Designing a minibinder against a Stage 0 sporulation protein A homolog

The binder covers a surface where the target's N-terminal stretch meets two helices and a loop, forming a hydrophobic patch edged with acidic residues. The target is a Stage 0 sporulation protein A homolog from Eubacteriales, possibly a single domain of it.

Target sequence: MNILTWDGLADIDSFHGERVMIIDDNEINLEVMQTIFNDFGLHTDAFVSGQKALESYQNSEPFSYQFILIDLNLYGMDGYDIAKFIRSADRQDSKEIPIYAVTANLLPSAKMKATECEMNGYVDKPVNYAALLEMIHSVLGV

Starting binder, 70 residues long: DIKEMMEEYLERLEEKAEKAKGNKKKKRQAKILLIAFERLGERYIEEGDDEGLRELFEFLYSAFMQMLEQ

The predicted pose of the binder on its target:
């Protein structure tokens, strides 16, 4: 059965290879999200380690990554630190790249901290992938 | 037979998604999760990755139950 042809999915336009970064230390979460994102036409780089994600960002051409999604509860380096690192980078896209946090923490203090780290917003857990794809379309203007 | 179990599980999840009364968002989320299950499940089966397949089953069960409770 081809689930991709169901009427309920007709409302979600496909992407055209836009490159995105996702960071989550839970491997199955990454595999599922990357699979969904790629199936809808994104070019998704997935990282279990904040360090590896930052290395990839640093080695990339400016504006190559168009959207970054960071789980805030990472082992080792927390997601806020990753956002601050990217925002402080000396390159053209450091202030422009949309960075969104994935969080189960709905408290105003957590949301305020994301803003202080210059993140553009957040995605509540559990993740609604349809809503997430729509949000990415809106953010990228596509 | 893991493949048969996957197909039965998908069928049950599709039934639950169809019975999500009047909630377009729940139906869309369910369909997207089933895409992930189909793609990853096929890969894990082809690679003989039984542990990955078990983790995928657990992830999807949890995600479906959380979605239905909202």
């Amino acid at each position: 059965m081809n689930i991709l042809t169901w009427d309920g999915l007709a409302d979600i336009d496909s992407f055209h290879g836009e490159r995105v970064m996702i960071i989550d230390d839970n491997e199955i979460n990454l595999e599922v999200m990357q699979t969904i994102f790629n199936d809808f036409g994104l070019h998704t780089d997935a990282f279990v380690s904040g360090q590896k994600a930052l290395e990839s960002y640093q080695n990339s051409e400016p504006f190559s990554y168009q959207f970054i999604l960071i789980d805030l509860n990472l082992y080792g380096m927390d997601g806020y630190d990753i956002a601050k690192f990217i925002r402080s980078a000396d390159r053209q896209d450091s202030k422009e790249i949309p960075i969104y946090a994935v969080t189960a923490n709905l408290l105003p203090s957590a949301k305020m901290k994301a803003t202080e780290c210059e993140m553009n917003g957040y995605v509540d857990k559990p993740v609604n992938y349809a809503a997430l794809l729509e949000m990415i379309h809106s953010v990228l203007g596509v | 037979d893991i493949k048969e179990m996957m197909e039965e599980y998908l069928e049950r999840l599709e039934e639950k998604a169809e019975k999500a009364k009047g909630n377009k968002k729940k139906k869309r989320q369910a369909k997207i999760l089933l895409i992930a299950f189909e793609r990853l499940g096929e890969r894990y089966i082809e690679e003989g990755d039984d542990e990955g397949l078990r983790e995928l089953f657990e992830f999807l069960y949890s995600a479906f139950m959380q979605m239905l409770e909202q």

All structures and outcomes here come from computation, and none has been measured. Each candidate is made from the best design so far, the incumbent, and compared with it.

Q: Binder Ile35, in helix 2, rests against target Leu4, Leu9 and Asp39. What does I35V do?

A: It is predicted to be deleterious and is dropped. No reliable binding arrangement emerges, perhaps because valine is too short to reach these neighbours.

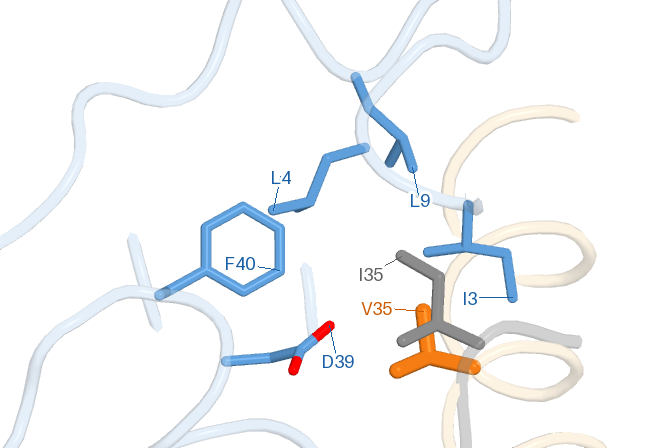
I35V, old side chain gray and new orange, with target Ile3, Leu4, Leu9, Asp39 and Phe40 in blue. Each close-up shows one of several predicted models, with close polar atoms joined by dashes; a bond that most other predictions lack is treated as absent in the text.

Q: Binder Glu55, in helix 3, grazes target Ile28. How does E55F fare?

A: It is expected to reduce affinity sharply, so the starting design stays. The binder cannot be placed with confidence, and a bulky ring may fit poorly at this edge.

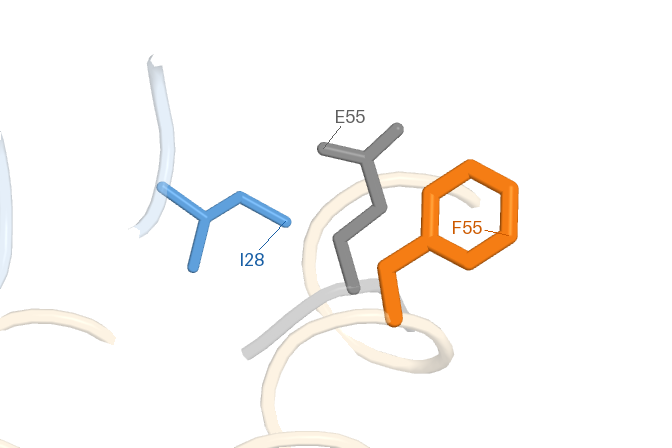
E55F beside target Ile28.

Q: Binder Gln29, in helix 2, touches target Asn128 and hydrogen-bonds to the backbone of Val127 and Tyr129. What follows from Q29E?

A: The candidate is predicted to bind more tightly and becomes the incumbent. Glu29 lies against target Asn128 and Tyr129 and hydrogen-bonds to the backbone of Tyr129 and Ala130. A target helix begins there, and its exposed amide groups probably favor a negative charge.

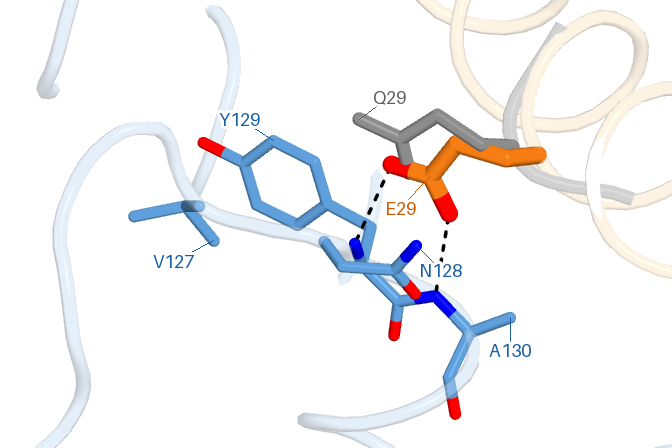
Q29E with target Val127, Asn128, Tyr129 and Ala130.

Q: Binder Glu14, in helix 1, touches target Met1 and hydrogen-bonds to Trp6. In binder helix 3, Glu55 skims target Ile28 and Ala63 has no steady partner. What about E14M, E55Q and A63R?

A: Together they are predicted to be beneficial, and all are kept. Met14 still touches target Met1 and Trp6, while Arg63 reaches target Pro126 and hydrogen-bonds to the Val127 backbone. That added grip on the loop may help, but no replacement is tested alone.

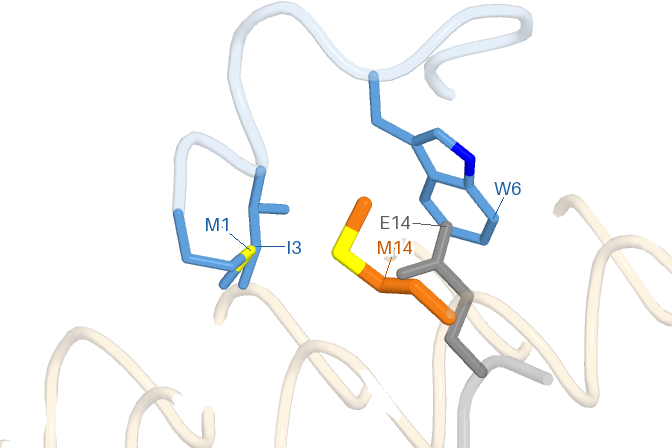
E14M with target Met1, Ile3 and Trp6.

Q: Binder Glu18, in helix 1, touches and hydrogen-bonds to target Trp6. What does E18Q change?

A: It is predicted to be neutral and is not adopted. Gln18 keeps the contact without the hydrogen bond, suggesting that the bond contributes little.

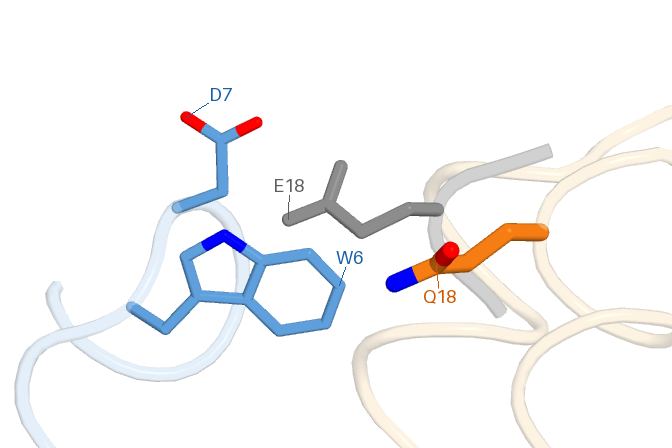
E18Q near target Trp6 and Asp7.

Q: Binder Glu11 touches target Met1, Glu29 holds the target backbone, and Ile32 nestles among target Ile36, Phe40, Tyr129 and Ala130. How do E11V, E29V and I32F fare?

A: This candidate is predicted to bind far more weakly and is discarded, with its placement uncertain. Valine cannot make glutamate's side-chain hydrogen bonds, and phenylalanine may overfill the hydrophobic patch.

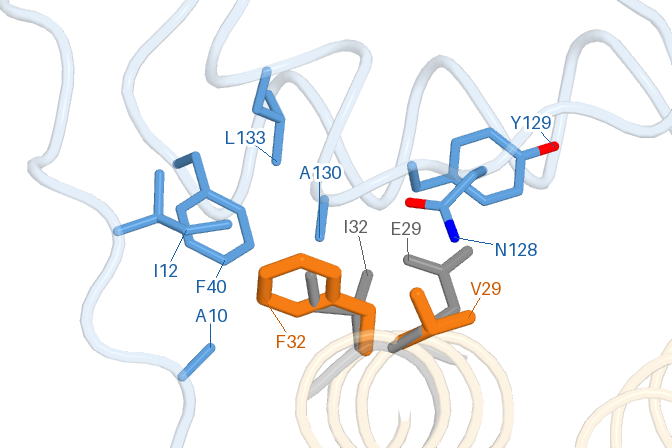
I32F and E29V overlaid on the incumbent's pose, near target Phe40, Asn128, Tyr129 and Ala130.

Q: Binder Glu29 bonds to the target backbone, Leu34 meets target Ile3 and Trp6, and binder Glu38 also meets Ile3. What comes of E29T, L34P and E38L?

A: The set is predicted to be strongly deleterious, leaving the incumbent in place. No dependable complex emerges. Proline probably disrupts helix 2, although losing either glutamate could also matter.

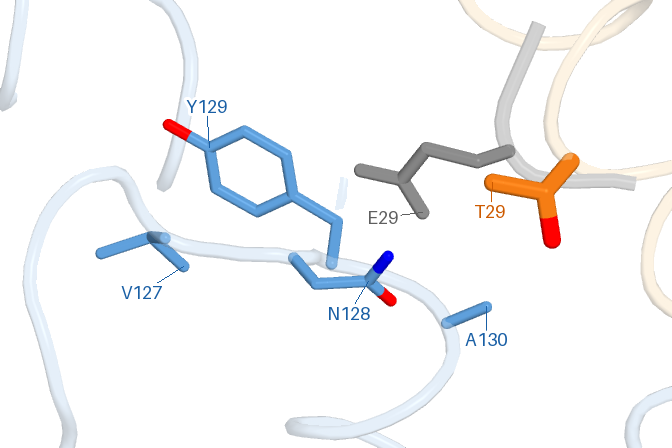
E29T superimposed on the incumbent's pose, with target Val127 through Ala130.

Q: Binder Glu18 bonds to target Trp6, Gln55 brushes target Ile28, and Arg63 holds target Pro126 and Val127. What happens with E18F, Q55Y and R63Y?

A: They are expected to reduce affinity greatly and are dropped. The rings keep the same partners, but the hydrogen bond to Trp6 disappears, and binder Tyr44 and Leu56 lose target Ile28. The added bulk may disturb neighbouring packing.

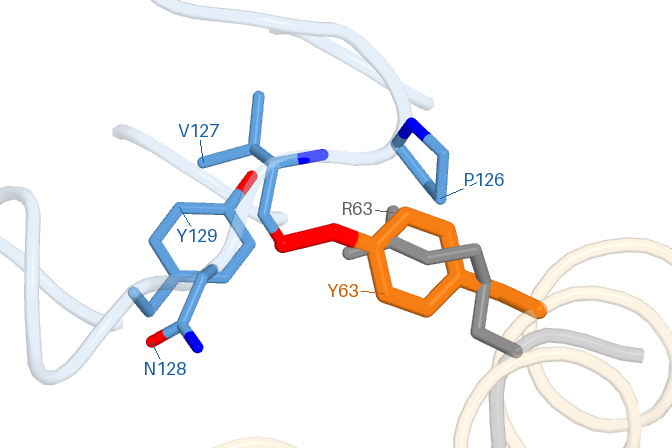
R63Y with target Pro126 through Tyr129.

Q: Binder Ile35 now contacts target Ile3 and Asp39. What is the effect of I35K?

A: Predicted affinity is about the same, so isoleucine stays. Lys35 only skims target Ile3, Trp6, Leu9 and Asp39. Its long side chain may preserve the reach that valine lacks.

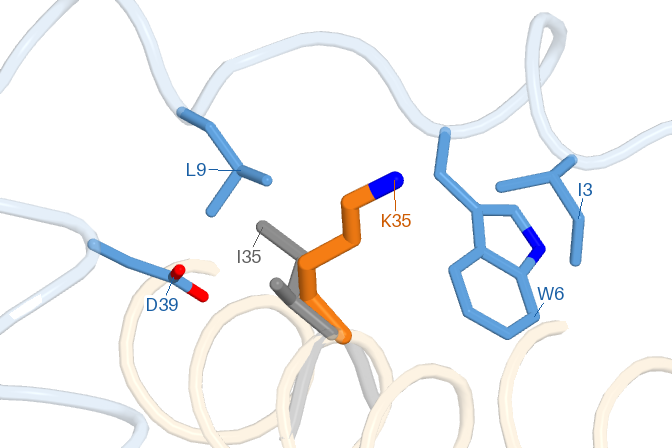
I35K among target Ile3, Trp6, Leu9 and Asp39.

Q: Binder Arg28, in helix 2, forms salt bridges with target Asp11 and Glu134 and leans on Ile12 and Ala130. What does R28L do?

A: Much weaker binding is predicted, with no trustworthy arrangement, and arginine is retained. Leucine cannot pair with those acids, the likely source of the loss.

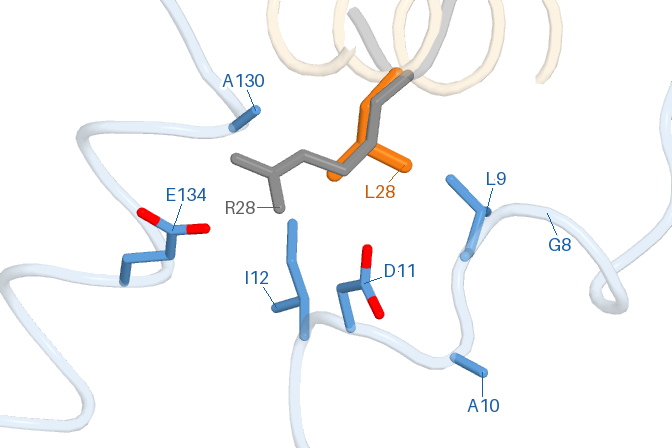
R28L with target Asp11, Ile12, Ala130 and Glu134.

Q: Binder Lys27, in helix 2, has no lasting target contact. How does K27M fare?

A: It is expected to enhance affinity and is carried forward. Met27 settles against target Trp6, Asp7 and Gly8, and binder Ala30 also gains Trp6, though a few contacts elsewhere lapse. A flexible nonpolar side chain plausibly helps cover the tryptophan ring.

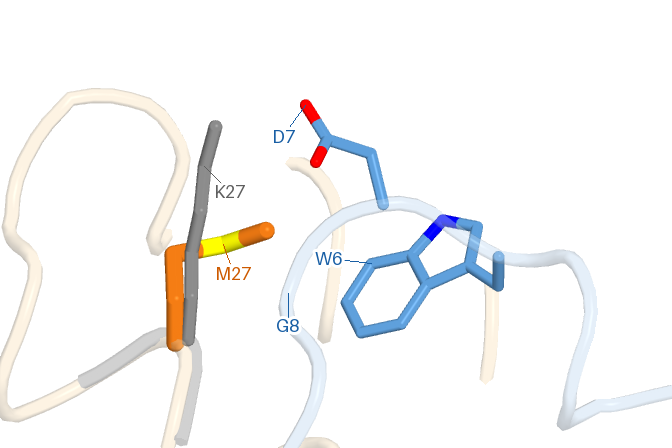
K27M beside target Trp6, Asp7 and Gly8.

Q: Binder Glu29 bonds to target Tyr129 and Ala130, while binder Ala36 meets target Ile36 and Leu60 grazes target Val32. What about E29K, A36M and L60K?

A: The combination is predicted to be highly deleterious and is set aside. Its binding geometry is unresolved. Lys29 may oppose the partial positive charge at the target helix's start, Met36 may crowd the interface, and Lys60 may bury a charge.

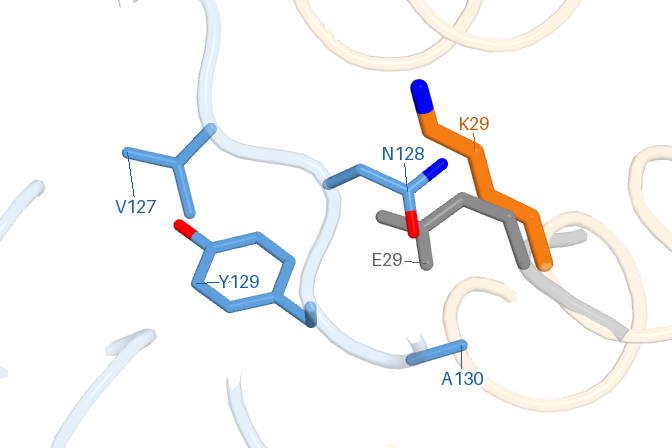
E29K laid over the incumbent's pose, with target Val127 through Ala130.

Q: Binder Leu40, in helix 2, sits against target Glu31, Val32 and Thr35. What follows from L40I?

A: The candidate is predicted to bind much more weakly, so leucine remains. Ile40 has the same partners, so local contacts do not explain the result. Distant contacts with target Trp6 and Gly8 are lost, hinting that the different branching shifts the binder.

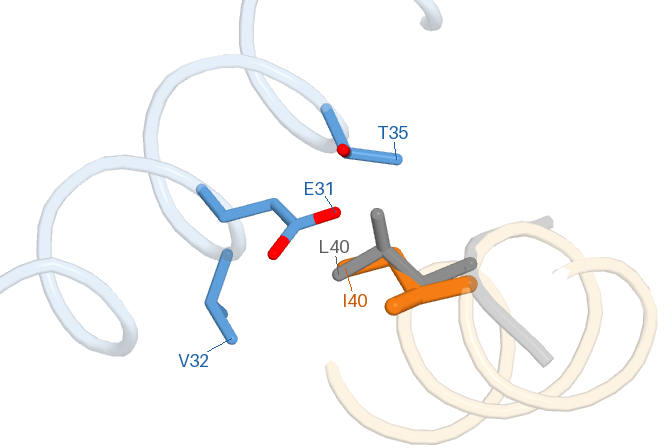
L40I against target Glu31, Val32 and Thr35.

Q: Binder Ile35 now only brushes target Ile3 and Asp39. In binder helix 3, Gly52 has no steady partner and Leu56 touches target Ile28. What do I35K, G52K and L56V do?

A: They are predicted to be beneficial, giving a new incumbent. Lys35 forms a salt bridge with target Asp39, and Lys52 with target Glu31, while Val56 lightly touches target Ile28 and Val32. Charge pairing probably helps, but I35K alone is neutral in an earlier design, so the credit belongs to the set.

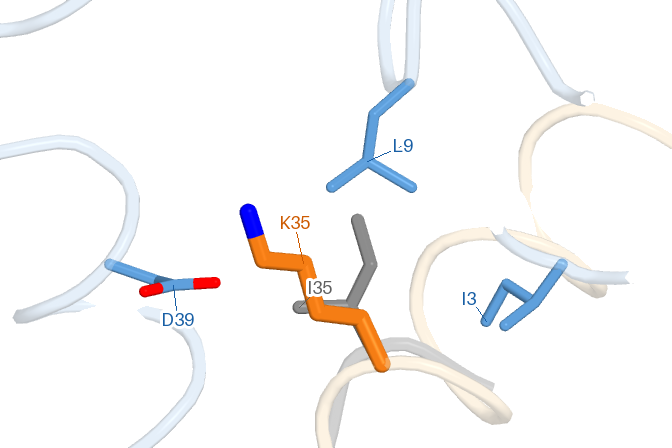
I35K with target Ile3, Leu9 and Asp39.

Q: Binder Glu29 holds the target backbone, Leu40 covers target Glu31, Val32 and Thr35, and binder Lys52 pairs with Glu31. How do E29V, L40P and K52R fare?

A: They are expected to reduce affinity severely, and none is kept. The complex cannot be modelled reliably. A proline within helix 2 and the loss of Glu29's hydrogen bonds are both plausible causes.

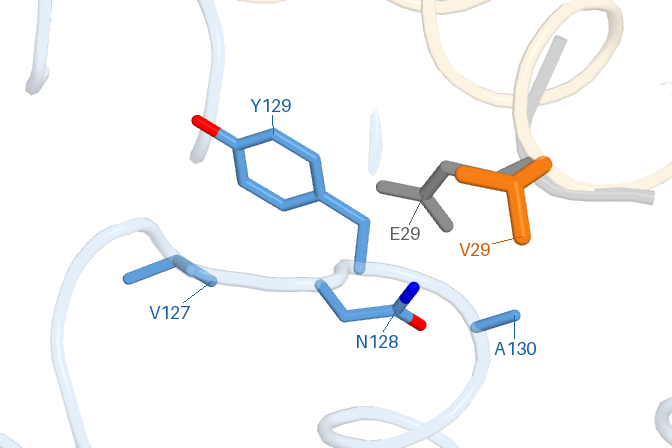
E29V overlaid on the incumbent's pose, beside target Val127 through Ala130.

Q: Binder Arg28 pairs with target Glu134, and Phe59 covers target Ile28, Asn29 and Val32. Binder Arg63 now just skims target Pro126 and Val127. What comes of R28N, F59Y and R63Y?

A: This candidate is predicted to bind far more weakly, and the incumbent stands. Tyr59 adds a hydrogen bond to target Tyr129, and Tyr63 touches target Val127. However, Asn28 reaches only target Ala10, and binder Lys35 loses target Asp39. The missing salt bridges probably outweigh the gains.

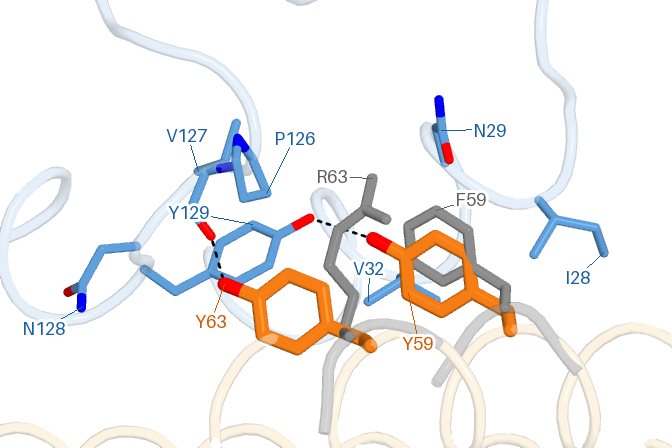
F59Y and R63Y with target Ile28, Asn29, Val32, Val127 and Tyr129.

The best design carries E14M, K27M, Q29E, I35K, G52K, E55Q, L56V and A63R. It is predicted to bind far more tightly than the start, with a confidently modelled interface.

Final sequence: DIKEMMEEYLERLMEKAEKAKGNKKKMREAKILLKAFERLGERYIEEGDDEKLRQVFEFLYSRFMQMLEQ

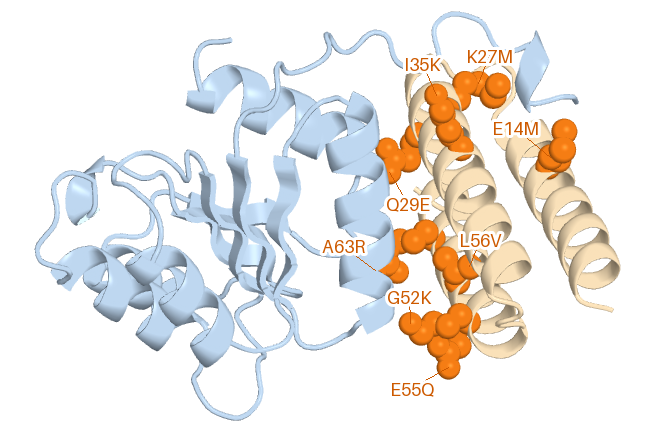
The final complex, with the target pale blue, the binder pale orange and changed side chains as orange spheres.

The predictions favor an interface carried by binder helix 2, with nonpolar Ile32, Ala36 and Leu40 on the target's helices and Phe59 supporting from helix 3. Single replacements point to glutamate at binder position 29 for the exposed target backbone, arginine at 28 for target Glu134, methionine at 27 for target Trp6, and leucine over isoleucine at 40. Long basic side chains at binder positions 35, 39, 43 and 52 appear to suit target Asp39 and Glu31.

The predictions disfavor removing the binder's Arg28, shortening position 35 to valine, or placing an aromatic ring at 55. Prolines in helix 2, extra bulk at 32 or 36, and valine, threonine or lysine at 29 also look best avoided, though that evidence comes only from combined replacements.